# Mutations in a minibinder against an Enterobacterales PAS domain-containing protein

The target is a PAS domain-containing protein from Enterobacterales.

Target sequence: QRNRRRRRELALLIKRFRSGAESLPDAVVMTTVEGNIFWCNGLAQHLLGFRWPEDNGQHILNLLRYPEFSHYLQQQEFSRPLTLQLNNEHYVEFRVMPYSEGQLLMVARDVTQMRQLEGARRNFFANVSH

Starting binder sequence: MDEDEEDRMLELLKEFGELSEEVQKRWRKAKGEDREKWWRVLAAVYAGLVNAIDIKDVEELERALRAVKRLARSA

This is the structural model for those sequences.
Amino acid sequence: QRNRRRRRELALLIKRFRSGAESLPDAVVMTTVEGNIFWCNGLAQHLLGFRWPEDNGQHILNLLRYPEFSHYLQQQEFSRPLTLQLNNEHYVEFRVMPYSEGQLLMVARDVTQMRQLEGARRNFFANVSH
Amino acid sequence: MDEDEEDRMLELLKEFGELSEEVQKRWRKAKGEDREKWWRVLAAVYAGLVNAIDIKDVEELERALRAVKRLARSA
């Protein structure tokens, strides 16, 4: 009885955390430092065009074929985010951090509306300033 | 997995839950770059935990918890 209750509680917690990971409002990707993907959530599939689990083990540069992204990863300098325009449609901001030894965690956020607002603000200020 | 490992795993998952709640509170109050830092820590809690669960290894759960705690302290 105690073992059955423990296993049930464990299963419920696991299910809750899996649901939380899938409901995160930003795309999340985990890779090795070499760039091989080993985990991503559902929003990463929609925003970045990944297919899961088919792309498990793929090198991220095979999927995100942007020279700026390749250089960003090669330099291994992640103190600043990288913003890319994907497929001439969405502006996506990547923030990358070391996670565990030999692993990276990447968060990708759709900033398309923020870029459009900033552009409108700059145009306004350009029109009214000297 | 034996009973001792199941007990340890359950203990670790509860610690992740407490950490996740603390990080979420910090994220809700944060602004600007601090908000982005706390969001990355929150993402690490969930992603790291789920990945470690898929490995079904208590040691990987402990490593993930230490990694997330370190990120939370440096955020």

All structures and effects on binding are computed predictions, plausible but not measured.

(1) One would expect the Y46S/V50T variant to bind more weakly than the starting design, which is the initial baseline. Both mutations lie in helix 2. Binder Tyr46 covers target Phe17, Gly20 and Ala21, whereas serine touches only Ala21 and Leu24. Binder Thr50 loses valine's contact with target Arg18. Polar replacements probably suit this largely nonpolar patch poorly.

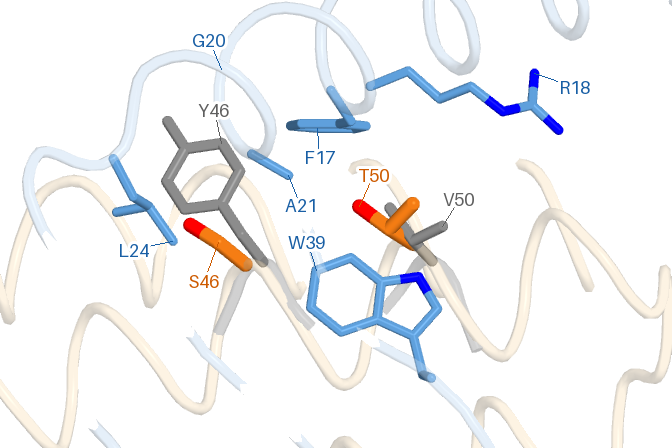
Y46S and V50T near target Phe17, Arg18, Ala21 and Trp39, with old side chains gray, new ones orange and target residues blue. The close-ups each come from a single predicted structure, whose polar contacts are dashed; the text counts only contacts that most of the models share.

(2) Versus the baseline, E36W/Y46I is predicted to bind far worse. Tryptophan at binder position 36 stays against target Arg95 but cannot keep glutamate's salt bridge to Arg109. Binder Ile46, like serine, misses target Phe17 and Gly20, suggesting that hydrophobicity does not replace the reach of an aromatic ring.

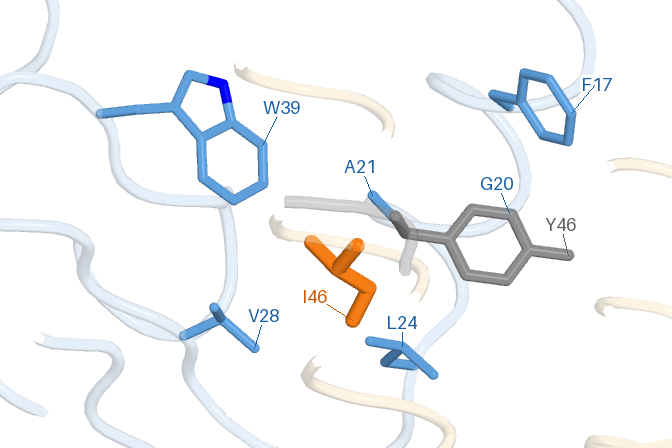
Y46I beside target Phe17, Gly20, Ala21 and Leu24.

(3) Should L10K/L13D be adopted, the target is expected to be held much more weakly. These helix 1 leucines lie against target Glu9, Leu10 and Leu13. With charges in their place, the binder sits differently, its Asp13 pairing with target Arg16 and touching Phe17. The new salt bridge apparently cannot repay the lost hydrophobic packing.

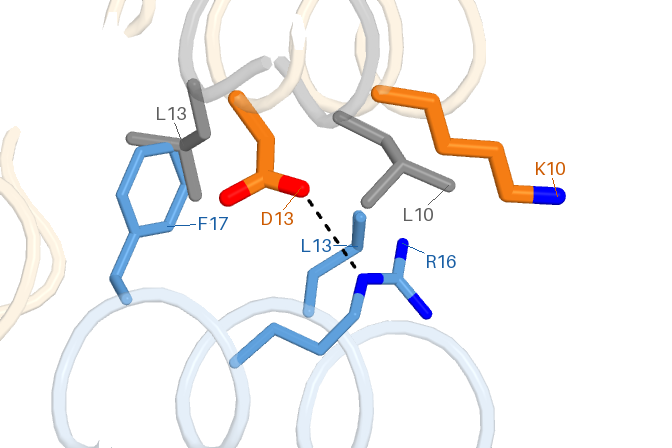
L10K and L13D near target Leu13, Arg16 and Phe17, with the old binder superposed on the new pose.

(4) Relative to the baseline, E3D/N51H makes the predicted interaction stronger. In helix 1, binder Asp3 adds a salt bridge to the existing contact with target Arg6. In helix 2, the ring of His51 extends asparagine's contact with target Phe38 to Trp39. Either change could account for the gain, and both enter the baseline.

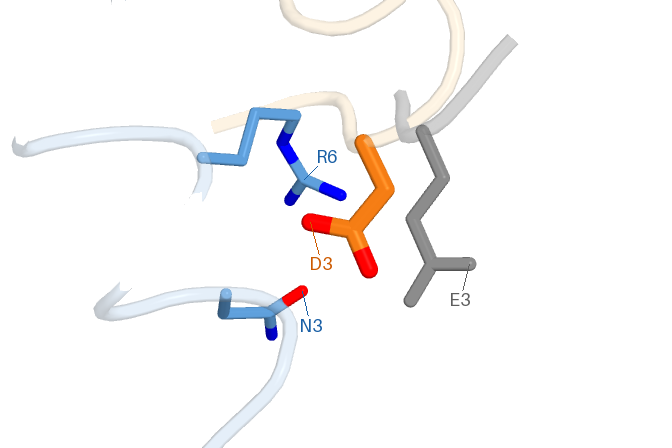
E3D beside target Asn3 and Arg6.

(5) One would expect the L13A/A43G variant to bind much more weakly than the baseline. Binder Ala13 scarcely reaches target Leu10 and Leu13, where leucine fitted closely. In helix 2, Gly43 gives up alanine's faint contacts with target Val28, Leu105 and Val107. Both truncations plausibly leave hydrophobic surface poorly covered.

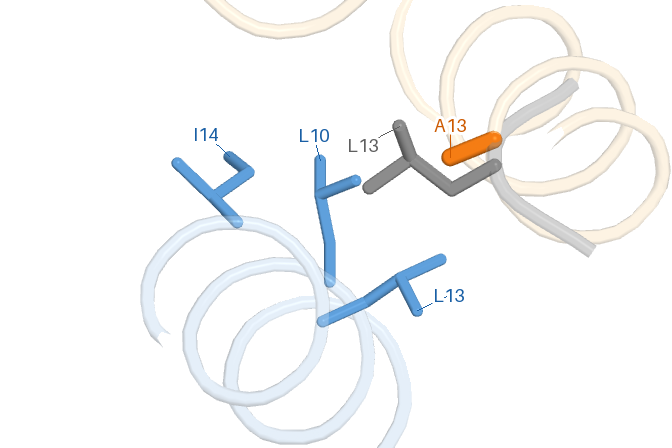
L13A facing target Leu10, Leu13 and Ile14.

(6) Versus the baseline, A44V/I53V binds far worse in the prediction. Both sites are in helix 2, where Val53 retains the contact with target Ile14. Binder Val44 reaches target Met97 and Leu105 as well as Tyr99, alanine's partner. The added contacts may reflect crowding of a branched side chain against the target's strands.

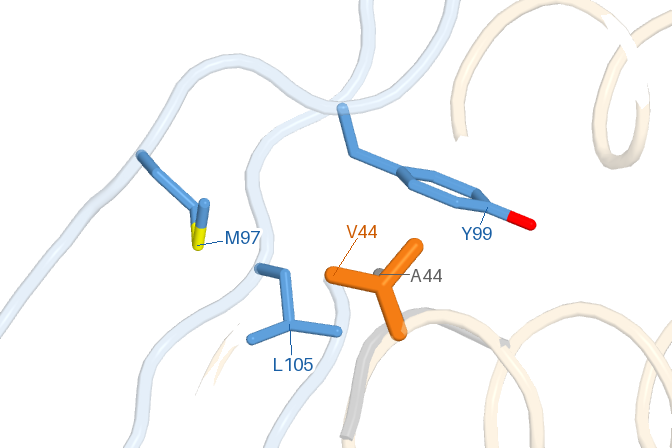
A44V among target Met97, Tyr99 and Leu105.

(7) Should G17W/R40E be adopted, the target is predicted to be held about as tightly as by the baseline. Binder Glu40 replaces a like-charge approach to target Arg95 with a salt bridge, and binder Trp17 settles against target Arg16 and Phe17. Lost packing on target Leu10 and Leu24 may offset these gains. Neither mutation is kept.

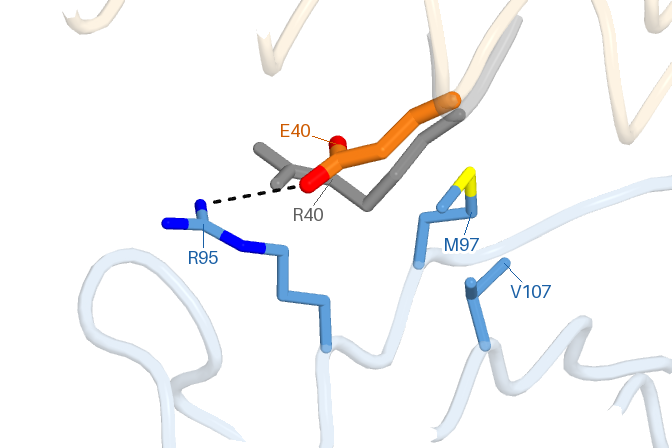
R40E near target Arg95, Met97 and Val107.

(8) Relative to the baseline, D7Y/E36M/L71V makes the modelled interaction weaker. Binder Tyr7 and Met36 forfeit salt bridges to target Arg6 and Arg109, respectively. In helix 3, Val71 still meets target Tyr99 and adds Met97. Removing acids opposite arginines is a likely cost, although no mutation is tested alone.

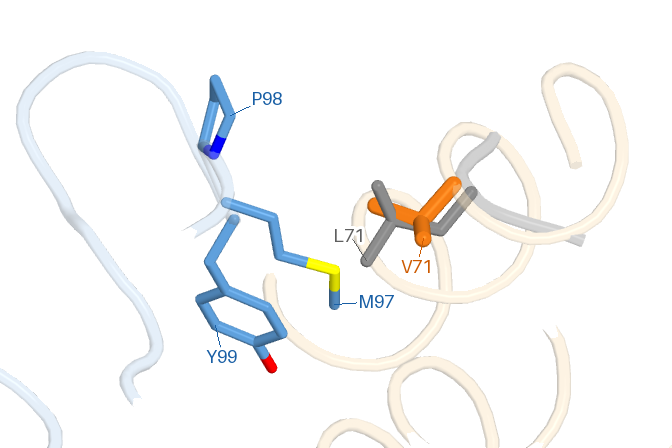
L71V beside target Met97, Pro98 and Tyr99.

(9) One would expect the G17S/E33Q variant to bind about as tightly as the baseline. Binder Ser17, like glycine, only grazes the target. Binder Gln33 loses glutamate's salt bridge to target Arg95, so that bridge seems dispensable, unless new packing on target Phe17 and Tyr99 compensates. The baseline is unchanged.

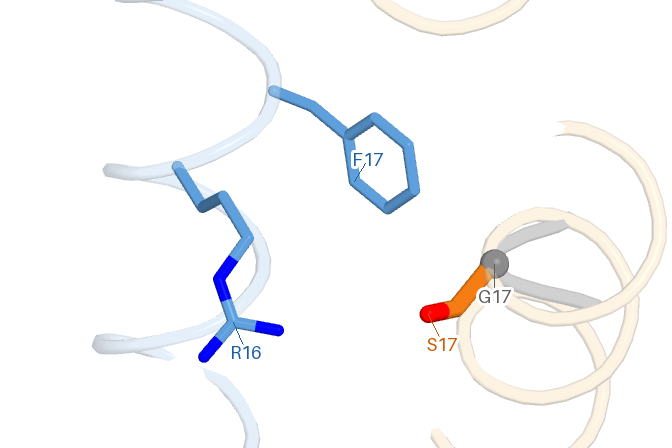
G17S near target Arg16 and Phe17.

(10) Versus the baseline, G48I/D54Y is computed to bind far worse. Binder Asp54, in helix 2, forms a salt bridge with target Arg18 and a hydrogen bond with Trp39, while tyrosine finds no lasting partner. Neither does binder Ile48, whose bulk may disturb the helix's seating where glycine lay near target Met30 and Tyr99.

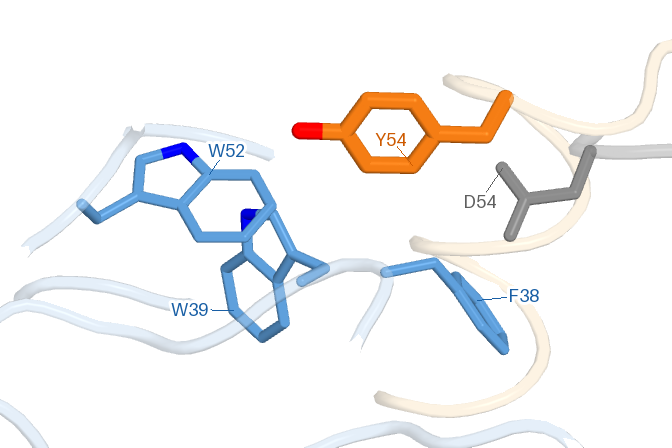
D54Y with target Phe38, Trp39 and Trp52, the old binder being superposed on the new pose.

(11) Should A44G/I53V be adopted, the target is expected to be held more tightly than by the baseline. The backbone of binder Gly44 hydrogen-bonds to target Tyr99, which also gains packing from binder Ala64 and Val68. Binder Val53 still touches target Ile14. Design 6 differs only in having valine at position 44, so glycine is clearly preferred over it, probably for lack of space. Both mutations join the baseline.

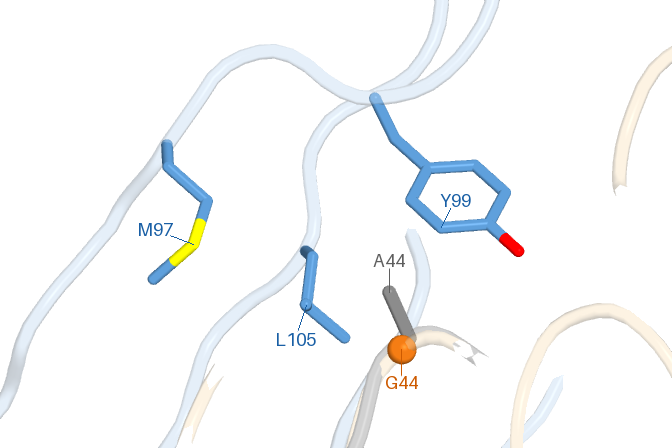
A44G among target Met97, Tyr99 and Leu105.

(12) Relative to the baseline, A47G/E60K/A64N weakens the predicted interaction. Binder Gly47 lacks the methyl group that rested on target Met30 and Trp39. In helix 3, Lys60 loses glutamate's hydrogen bond to target Gln103, while binder Asn64 remains against target Tyr99. The missing methyl may leave a gap, but the effects cannot be separated.

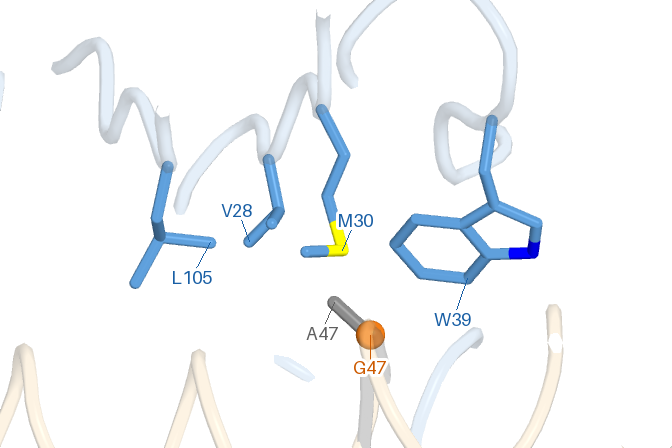
A47G near target Val28, Met30, Trp39 and Leu105.

(13) One would expect the V41I/Y46I/A64D variant to bind much more weakly than the baseline. The binder cannot be placed reliably, so its new contacts are unknown. Previously, its Val41 had no stable target partner, its Tyr46 spanned target Phe17, Gly20, Ala21 and Leu24, and its Ala64 touched target Tyr99. Removing the ring and putting a charge beside Tyr99 are both possible causes.

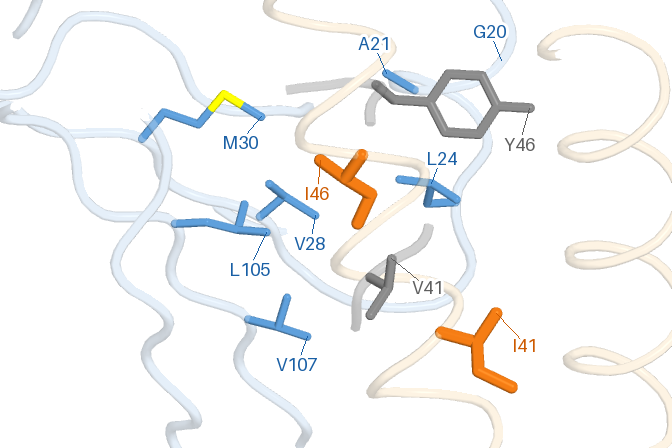
V41I and Y46I with target Gly20, Ala21, Leu24 and Val28.

(14) Versus the baseline, R40K/L71Q is predicted to bind far worse. Binder Lys40 keeps arginine's contact with target Met97 but not with Arg95. Binder Gln71 trades leucine's packing on target Tyr99 for contact with Met97 and a hydrogen bond to the Pro98 backbone. Binder Arg70 also loses its hydrogen bond to the backbone of target Tyr99, so poorer engagement of that tyrosine may contribute.

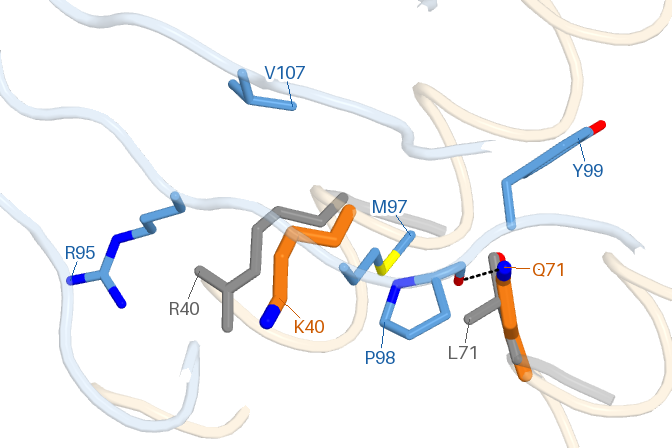
R40K and L71Q near target Arg95, Met97, Pro98 and Tyr99.

(15) Should R40L/G44S/L49T be adopted, the target is predicted to be held more tightly than by the baseline. Binder Leu40 lies against target Arg95, Met97 and Val107, plausibly relieving charge repulsion while covering nonpolar surface. Binder Ser44, still small, fits against target Tyr99, and binder Thr49 preserves the contact with target Phe17. Their individual shares are unresolved, and all three enter the baseline.

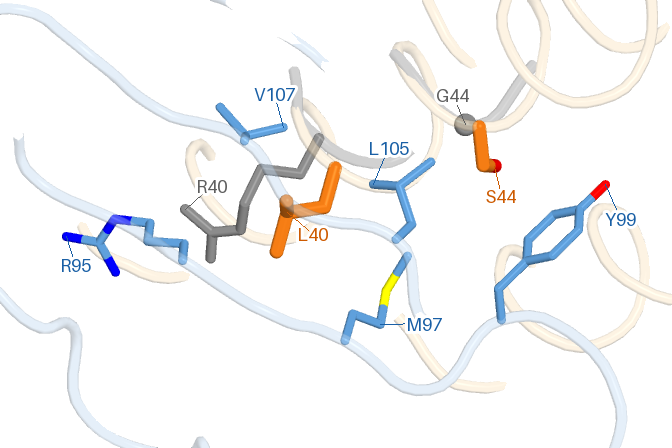
R40L and G44S facing target Arg95, Met97, Tyr99 and Val107.

(16) Relative to the baseline, D3N/S44H makes the computed interaction much weaker. Binder Asn3 hydrogen-bonds to target Arg6 but loses aspartate's salt bridges to Arg6 and Arg7. Binder His44 contacts target Met97, Tyr99 and Leu105, as valine did in design 6. This again suggests crowding, here combined with a lost charge.

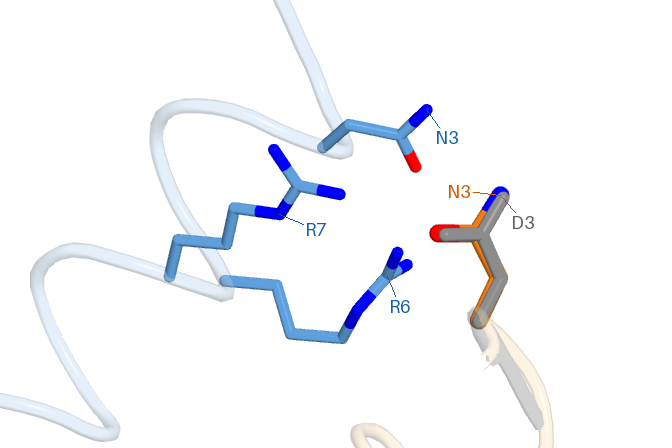
D3N beside target Asn3, Arg6 and Arg7.

(17) One would expect the E6G/A43R variant to bind more weakly than the baseline. Binder Gly6 gives up salt bridges to target Arg6 and Arg7 and may loosen helix 1. Binder Arg43 keeps alanine's contact with target Val28, reaches Leu24 and Val107, and pairs with Asp26. These gains may be too small, or a large charged residue may itself be costly there.

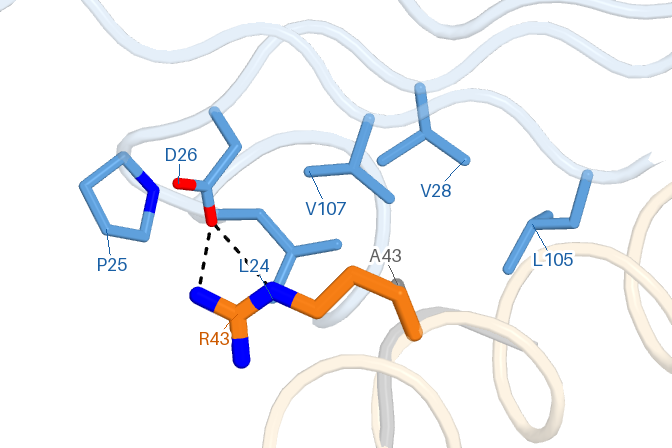
A43R among target Leu24, Asp26, Val28 and Val107.

Design 15 is the best overall. It carries E3D, R40L, A44S, L49T, N51H and I53V, has a confidently modelled interface, and is predicted to bind far better than the starting design.

Final binder sequence: MDDDEEDRMLELLKEFGELSEEVQKRWRKAKGEDREKWWLVLASVYAGTVHAVDIKDVEELERALRAVKRLARSA

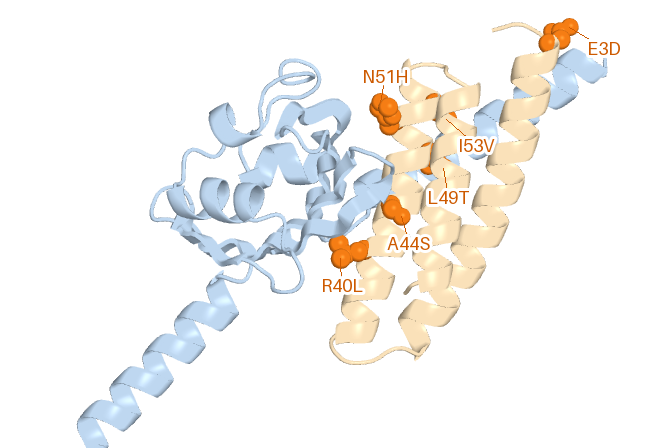
The final complex, with the target pale blue, the binder pale orange and side chains that differ from the start as orange spheres.

The predictions favor a hydrophobic center flanked by acids, although grouped mutations make most single-site preferences tentative. On binder helix 1, they favor acids at positions 3, 6 and 7, opposite target Arg6 and Arg7, and leucines at 10 and 13 against the nonpolar face of the target helix. On helix 2, they favor tyrosine at 46, over target Phe17 and Ala21, and acids at 36 and 54 for target Arg109 and Arg18. Binder Ala47, Val50 and His51 suit the surface around target Trp39. Binder Trp39 covers target Leu24 to Asp26, but is never varied.

Facing the target's strands, the preferred binder has leucine at 40, alanine at 43, a small residue such as glycine or serine at 44, and leucine at 71 against target Tyr99. Binder positions 17 and 33 appear tolerant. The predictions argue against charging or shortening the helix 1 leucines, removing the ring at 46, stripping the acids that face target Arg6, Arg7, Arg18 and Arg109, and placing a branched or bulky residue at 44, even when it adds contacts.